# Antibody Fv designs against an M67 family peptidase

The target is an M67 family peptidase from an Anaerolineae bacterium, and the sequence used may be just one domain of it. The site spans two helical stretches, nearby loops and some strand residues.

Target sequence: MRSSRGIAVLIAEEKLEAIFEHARKAYPHECLGFLVGRFSGEGEVKDVRPARNLMEGTHDRYEMDPQDYLRLEEEIAGSGLEIVGFYHSHPDGQPCPSSFDLERAWEEYFYLIVSVRGGEEVEARLWRMERGGGGFREEEMNVGQS

Starting antibody Fv: VH: EVQLQESGPSLVKPSQTLSLTCSVTGDSITNHPWSWIRKFPGNKLEYMGYISFPGKTAYHPSLKSRISITRDTSKNQHYLQLSSVTTEDTATYYCANLYNGYWGEGTLVTVSA VL: DIVLTQSPATLSVTPGDSVSLSCRASQSVYELLHWYQQKSHESPRLLIKYASTLESGIPSRFSGSGSGTDFTLSINSVETEDFGMYFCQQRINQRWTFGGGTKLEIK

Predicted complex (target, then binder):
């Protein structure tokens, strides 16, 4: 337990690399996906699930299909895992929340944002929407082998 | 066409719990987040909170200790409960989906002894 | 909370006049500022989303501008059906707030 440090979310290197590959393949478009794991303790991402980005254009239809979320939630029910957050990419952008991200974010979920520069260079930062409307706080990732 | 209709008592006594129902037709409530908004005498609007499509809630901080938003997906309804009401809670209450601009007709709730 | 301050509280105008309504946020809301109209005995109606995007079915005499903390709703050549209340709303973090409103009334 890291009692003197902020929350560090555990994610296996191969899961993070899968997210990076998804972001590269989707370039120059944004990619989307789910983070599956556990909130308890330090937080842990156990699996990642790509999702189709259904939106382009209007602000009132941006993001994943809600039924894809509900199907995944049902699939993992009883497993001890839950949807703990989301990832998406910013082609040629920063790995930081945009104004659109600020509008749509839900409290307590993790948001892993991947910058994809020129379709090749990737950088990810992990964020969490603070309780009480305080905005996004950057979270430390602990990238490991297990 | 998506339509929303609020229902519940029009008069509530102080210290009681205000309970309202929003009935939705034209779409499944699991396809959208749903909000409650109230309009006070004097035309001020207050956003109260929401329930998201997976059932997660978030509430305005000033109401957090008193508010509960729930749903029943089989009835395609969501609900507002506001406990320990006072006369300052007298307002017209709306359910809404603010992203798509769907609003109910509103229901006036008066809190009076 | 993000406070939205609308001014003026009341605008008295003659049909045909052009007007501007102000909304100021206590901190940046980027372009996440929306405008609603509410006429007597009606539910609020979305007019402008994301500061400047006109909602489908809203007359082109309505327009919006601004970003960050300062926003304006403009109505070119006010018509008699335009009288009523106008509210701004910010949409940061699903913890939305409304401004205090501007009443547009006939002179």
């Amino acid at each position: 337990m890291r009692s003197s440090r902020g929350i560090a979310v555990l994610i296996a290197e191969e899961k993070l690399e899968a997210i990076f590959e998804h972001a590269r393949k989707a370039y120059p478009h944004e990619c989307l996906g789910f983070l599956v794991g556990r909130f308890s303790g330090e937080g842990e991402v156990k699996d990642v699930r790509p999702a189709r980005n259904l939106m382009e254009g209007t602000h009132d239809r941006y993001e994943m299909d809600p039924q894809d979320y509900l199907r995944l939630e049902e699939e993992i029910a009883g497993s001890g895992l839950e949807i703990v957050g989301f990832y998406h990419s910013h082609p040629d952008g920063q790995p930081c929340p945009s104004s659109f991200d600020l509008e749509r974010a839900w409290e307590e979920y993790f948001y892993l944002i991947v910058s994809v520069r020129g379709g090749e260079e990737v950088e990810a930062r992990l964020w969490r929407m603070e309780r009480g409307g305080g905005g996004f706080r950057e979270e430390e990732m602990n990238v490991g082998q297990s | 066409e998506v339509q929303l209709q609020e229902s519940g008592p029009s008069l509530v006594k102080p210290s009681q719990t205000l309970s309202l129902t929003c009935s939705v037709t034209g779409d499944s409530i699991t396809n959208h987040p749903w909000s409650w908004i109230r309009k006070f005498p004097g035309n001020k609007l207050e956003y109260m909170g929401y329930i998201s499509f997976p059932g997660k809630t978030a509430y305005h901080p000033s109401l957090k200790s008193r508010i509960s938003i729930t749903r029943d997906t089989s009835k395609n309804q969501h609900y507002l409960q506001l406990s320990s009401v006072t006369t300052e809670d007298t307002a017209t209450y709306y359910c809404a989906n603010l992203y798509n601009g769907y609003w109910g007709e509103g229901t006036l709730v008066t809190v009076s002894a | 909370d993000i406070v939205l301050t609308q001014s003026p509280a009341t605008l008295s105008v003659t049909p045909g006049d052009s007007v501007s309504l102000s909304c100021r946020a206590s901190q940046s809301v980027y372009e996440l500022l929306h405008w609603y109209q509410q006429k007597s005995h009606e539910s609020p109606r979305l007019l402008i989303k994301y500061a400047s995007t006109l909602e489908s079915g809203i007359p082109s005499r309505f327009s919006g501008s601004g970003s960050g903390t300062d926003f304006t709703l403009s109505i070119n050549s006010v018509e008699t059906e335009d009288f009523g209340m106008y509210f701004c709303q910010q949409r940061i973090n699903q913890r939305w707030t409304f401004g205090g409103g501007t009443k547009l009334e006939i002179k």

Residues are numbered sequentially along each chain, not by an antibody scheme. Binder residues carry VH or VL, and unlabeled residues belong to the target. All structures and binding outcomes here are computed, and none has been measured.

At the start, VH covers the P66–L70 helix and W106, while VL meets S99–E103 and the glycine-rich loop around G133. Each design is made from the current lead and compared with it.

## The VH surface around W106

The first design carries VH S52K in CDR-H2, and predicted binding is much weaker. The serine packs against W106, whereas the lysine gives no reliable pose. A long, charged side chain may not fit beside the indole ring.

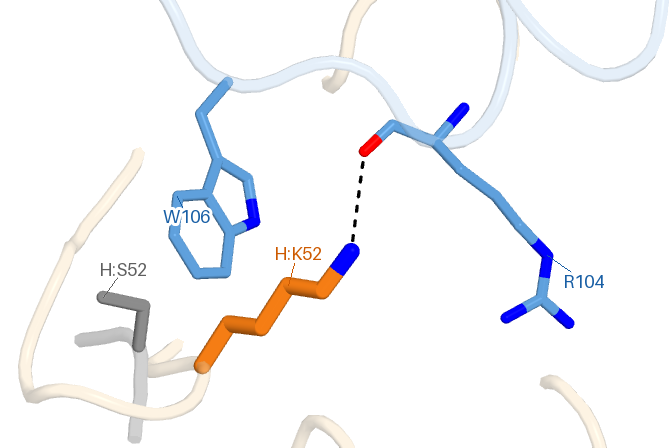
VH S52K near R104 and W106, with the old side chain in gray, the new one in orange and target residues in blue. These views use one predicted model apiece and draw its polar contacts as dashes; the text follows the consensus of the predictions, so the two can differ.

For VH P33D in CDR-H1, the predicted effect is strongly positive. The proline makes no steady contact, but the aspartate hydrogen-bonds to W106, plausibly because a carboxylate suits the indole NH. VL Q94 loses its contacts with R104 and W106, yet this design becomes the current lead.

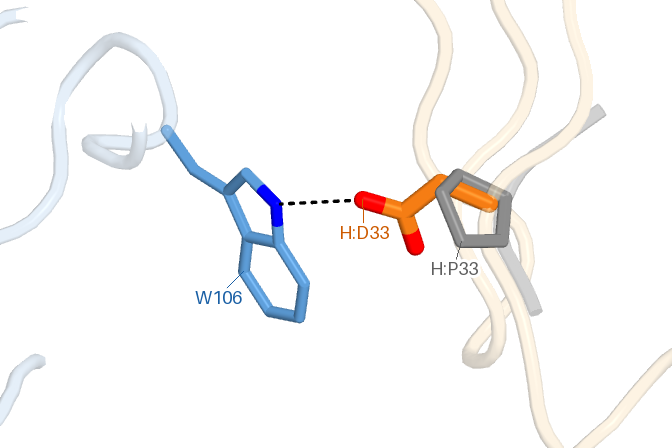
VH P33D beside W106.

## The Q67 helix and the E103–R104 pair

Combining VH T30I with VL Y30F leaves predicted binding about the same. Isoleucine keeps the packing on L70 but has no hydroxyl to bond with Q67. Phenylalanine rests on S99 and L102 as tyrosine does, suggesting that the ring is what matters there. Neither mutation is kept.

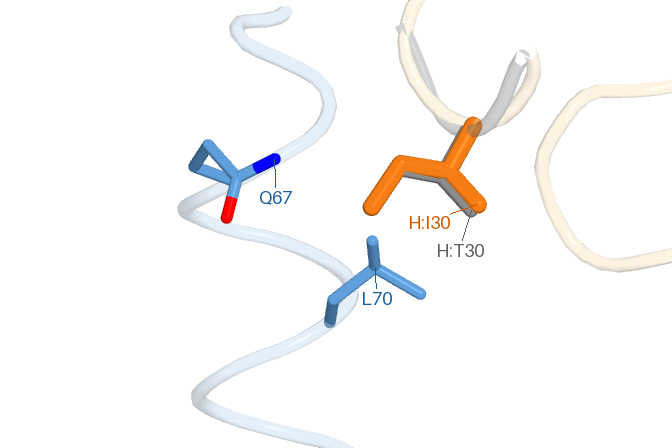
VH T30I with Q67 and L70.

VH Y99R in CDR-H3, paired with VL Y30F, is computed to be unfavorable. The VH tyrosine packs and hydrogen-bonds against E103 and R104. Arginine trades this for a salt bridge to E63 and puts positive charge near R104, while the VH D33 bond to W106 disappears. Since VL F30 keeps its packing, the arginine is the likelier cause.

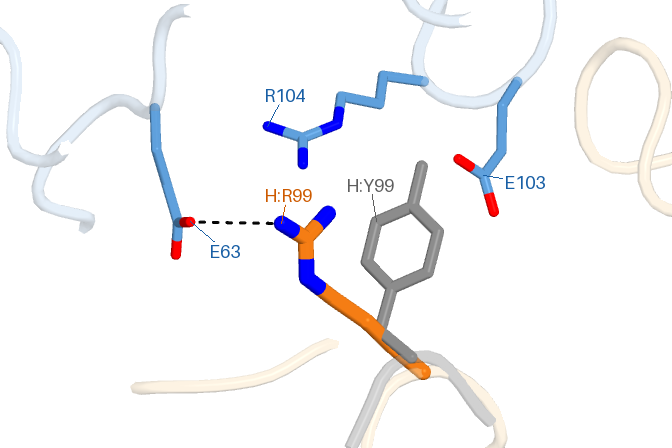
VH Y99R among E63, E103 and R104.

VL Y50H in CDR-L2 has an essentially neutral predicted effect and is not adopted. Histidine preserves the hydrogen bond to E103 without the tyrosine's packing, so the polar contact may be sufficient.

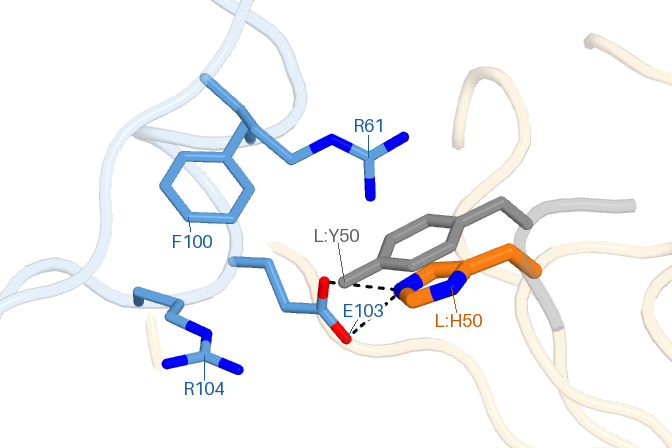
VL Y50H with R61, F100, E103 and R104.

With VH A58S and VH Y99D together, predicted binding is stronger, and the design becomes the current lead. The contacts explain this poorly: the alanine only grazes E107, the tyrosine's contacts with E103 and R104 vanish, and neither new residue has a steady partner in this model. Elsewhere, hydrogen bonds appear from the VH T30 backbone to Q67, VH K56 to Y109 and VL Q94 to the R104 backbone, while VH D33 and VH S52 lose contacts with W106. Aspartate may suit the positive charge of R104, but neither mutation is tested alone.

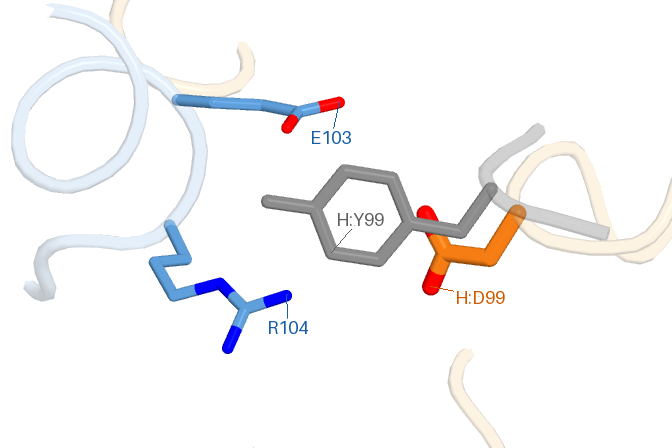
VH Y99D beside E103 and R104.

## CDR-L3 and the neighboring VH contacts

The combination of VH L98Q, VL I92L and VL Q94N is computed to be favorable, and all three pass into the current lead. VH position 98 has no steady contact before or after. VL L92 packs on L102, which the isoleucine hardly reaches. VL N94 keeps the glutamine's bonds to the R104 and A105 backbone, adds main-chain bonds with L102 and E103, and packs on E103 and R104. The shorter amide may let the loop lie closer, though the credit cannot be divided. VH D33 and VH Y50 also engage W106, while VH K56 loses its bond to Y109.

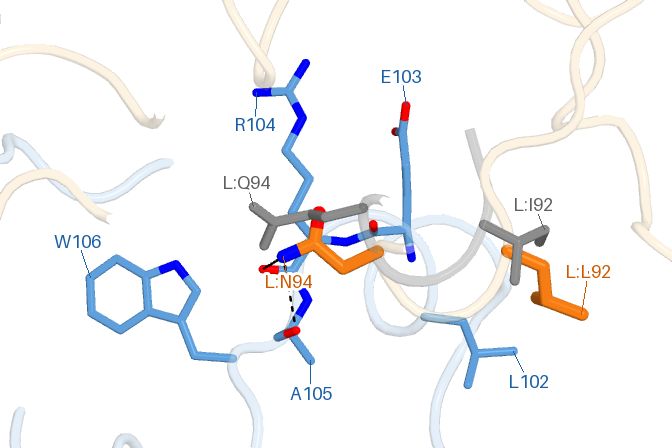
VL Q94N and VL I92L along the L102–W106 segment.

VL L32M with VL N93V has a strongly negative predicted effect. Methionine keeps the leucine's packing on S99 and E103 and adds F100. Valine retains the main-chain bond with L102, but loses the asparagine's hydrogen bond to the G133 backbone and its contact with G135. VL N94 also loses part of its hold on L102–R104. The missing amide is a plausible cause, although methionine may contribute.

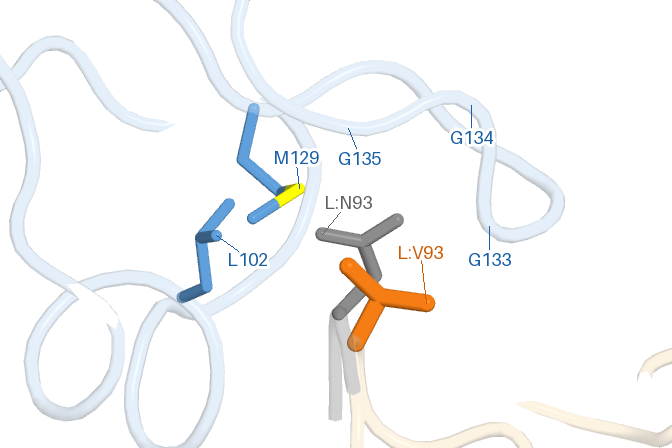
VL N93V with L102, M129 and G133–G135.

Predicted binding is also much weaker for VH T30W, VH P54I and VL N93T together. Tryptophan touches L70 but gives up the bonding to Q67, and isoleucine packs on Y69 and W106 as proline does. VL T93 loses the bonds to L102 and G133. Packing on W106 by VH D33 and VH Y50 goes too, so no single mutation can be blamed.

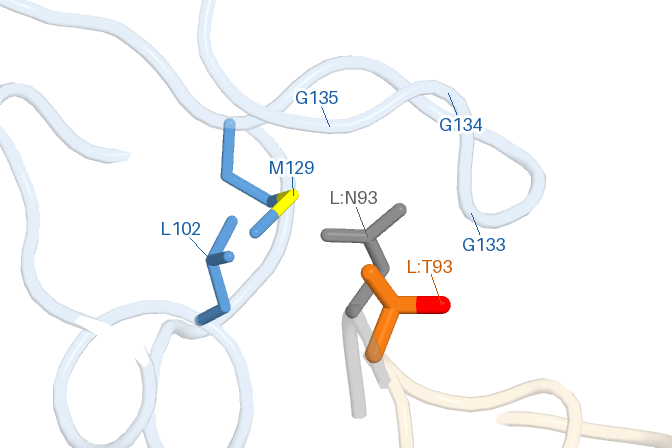
VL N93T with L102, M129 and G133–G135.

On its own, VH Y50R in CDR-H2 is computed to be unfavorable. The tyrosine packs on W106, while arginine finds no steady partner, and VH D33 loses its hold on W106 as well. As at VH position 52, a long cation seems ill suited to this area.

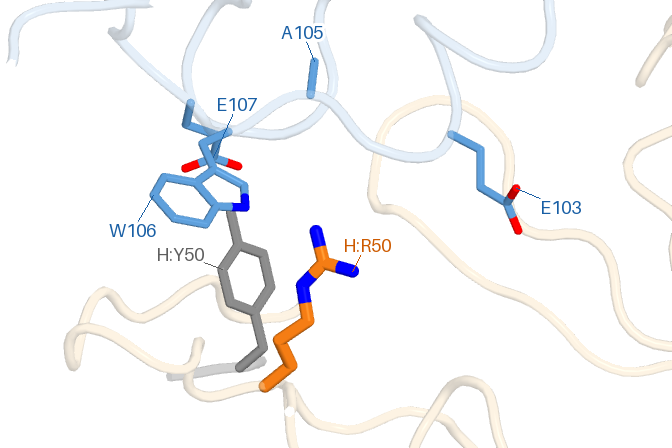
VH Y50R near E103, A105, W106 and E107.

For VH P54Y with VH S58N, the predicted effect is strongly negative. Tyrosine adds Y109 to the proline's contacts, and asparagine keeps the hydrogen bond to E107 that VH S58 makes in the current lead. However, VH S52 leaves W106 and VL N94 loses contacts with L102 and E103. The larger side chains may shift the whole Fv.

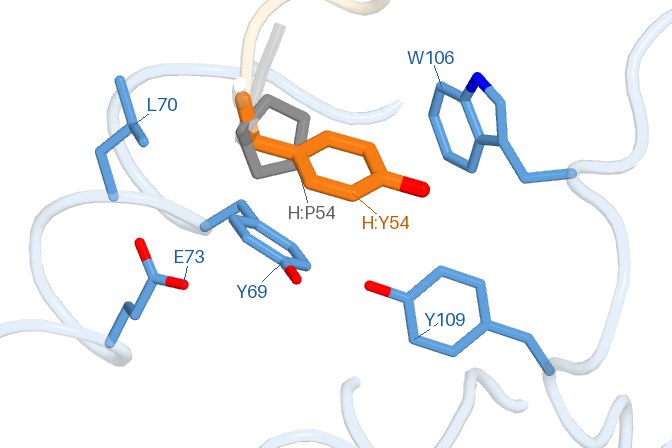
VH P54Y with Y69, L70, E73, W106 and Y109.

VL N93S alone makes predicted binding weaker. Serine keeps the main-chain bond with L102 but loses M129, G133 and G135, and neighboring VL N94 loosens. Like valine and threonine, it is shorter than asparagine and lacks the amide that probably anchors the glycine-rich loop.

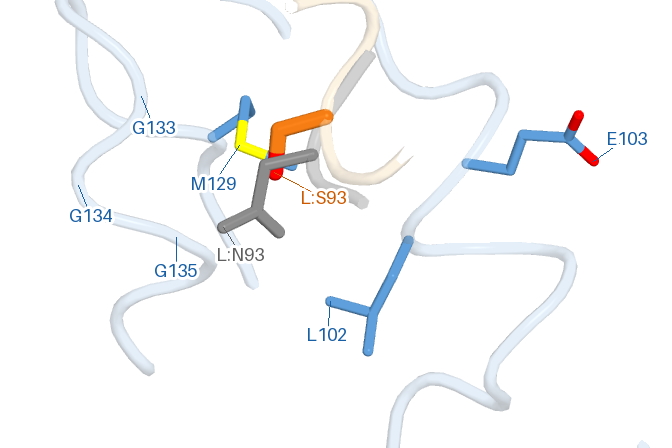
VL N93S with L102, E103, M129 and G133–G135.

## CDR-H1 and the other VH loops

A design with VH T30I, VH S58K and VH D99Y is computed to be unfavorable. Isoleucine again drops the bonding to Q67, while lysine forms a salt bridge with E107. Tyrosine packs on E103 and R104 but lacks the backbone bond to R104 that VH D99 shows in the current lead. VL N94 again loses contacts. VH T30I was tolerated in an earlier pair, which casts some suspicion on the other two without proving it.

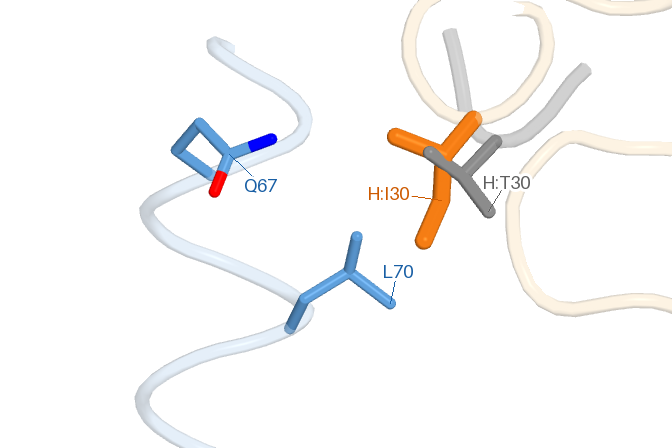
VH T30I next to Q67 and L70.

With VH N31P, VH D33E and VH F53Y, predicted binding is much weaker. Proline packs on P66 but cannot donate the asparagine's hydrogen bond to Q67, and VH T30 loses its side-chain bond there too. Glutamate preserves the contacts with W106, while tyrosine keeps most of the phenylalanine's packing but loses L70. A loosened hold on this helix may explain the result.

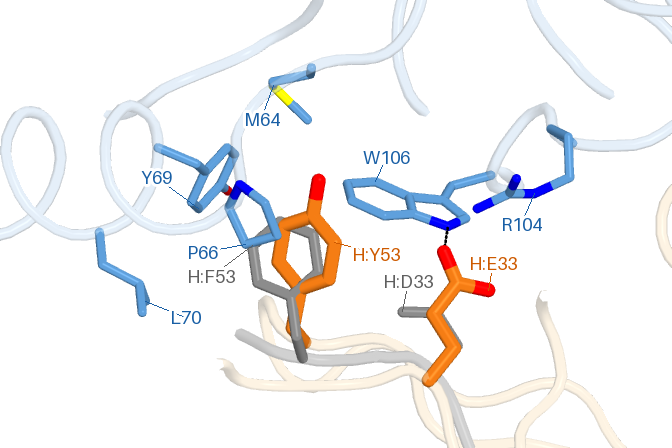
VH F53Y and VH D33E with M64, P66, Y69, L70, R104 and W106.

## What the target wants from a binder

The best design carries VH P33D, A58S, L98Q and Y99D with VL I92L and Q94N. Its modeled interface is confident, and its predicted binding is much stronger than that of the start.

Final sequences: VH: EVQLQESGPSLVKPSQTLSLTCSVTGDSITNHDWSWIRKFPGNKLEYMGYISFPGKTSYHPSLKSRISITRDTSKNQHYLQLSSVTTEDTATYYCANQDNGYWGEGTLVTVSA VL: DIVLTQSPATLSVTPGDSVSLSCRASQSVYELLHWYQQKSHESPRLLIKYASTLESGIPSRFSGSGSGTDFTLSINSVETEDFGMYFCQQRLNNRWTFGGGTKLEIK

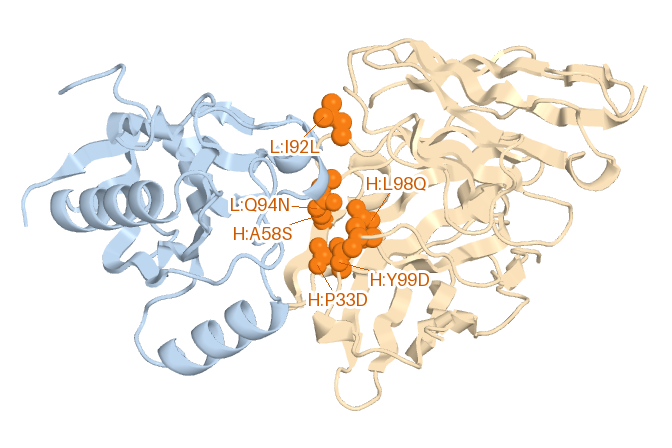
The final complex, with the target in pale blue, the binder in pale orange and side chains that differ from the start as orange spheres.

Around W106, the predictions favor a hydrogen-bond acceptor at VH D33, an aromatic ring at VH Y50 and a small residue at VH S52. They also support keeping VH F53 and VH P54 against Y69, and polar VH T30 and VH N31 toward Q67, though that evidence comes from combined mutations.

Along L102–E107, they favor the amides of VL N93 and VL N94, with hydrophobic VL L92 on L102. VL N93 also reaches the G133 backbone, and none of its replacements matches it. The best model pairs VL R91 with E103 and VL R95 with E107, but neither arginine is tested.

The predictions disfavor long positive side chains at VH positions 50 and 52, and probably at 99. An added contact or salt bridge is no assurance of stronger predicted binding, especially when the hold on W106 or the CDR-L3 backbone pairing slips.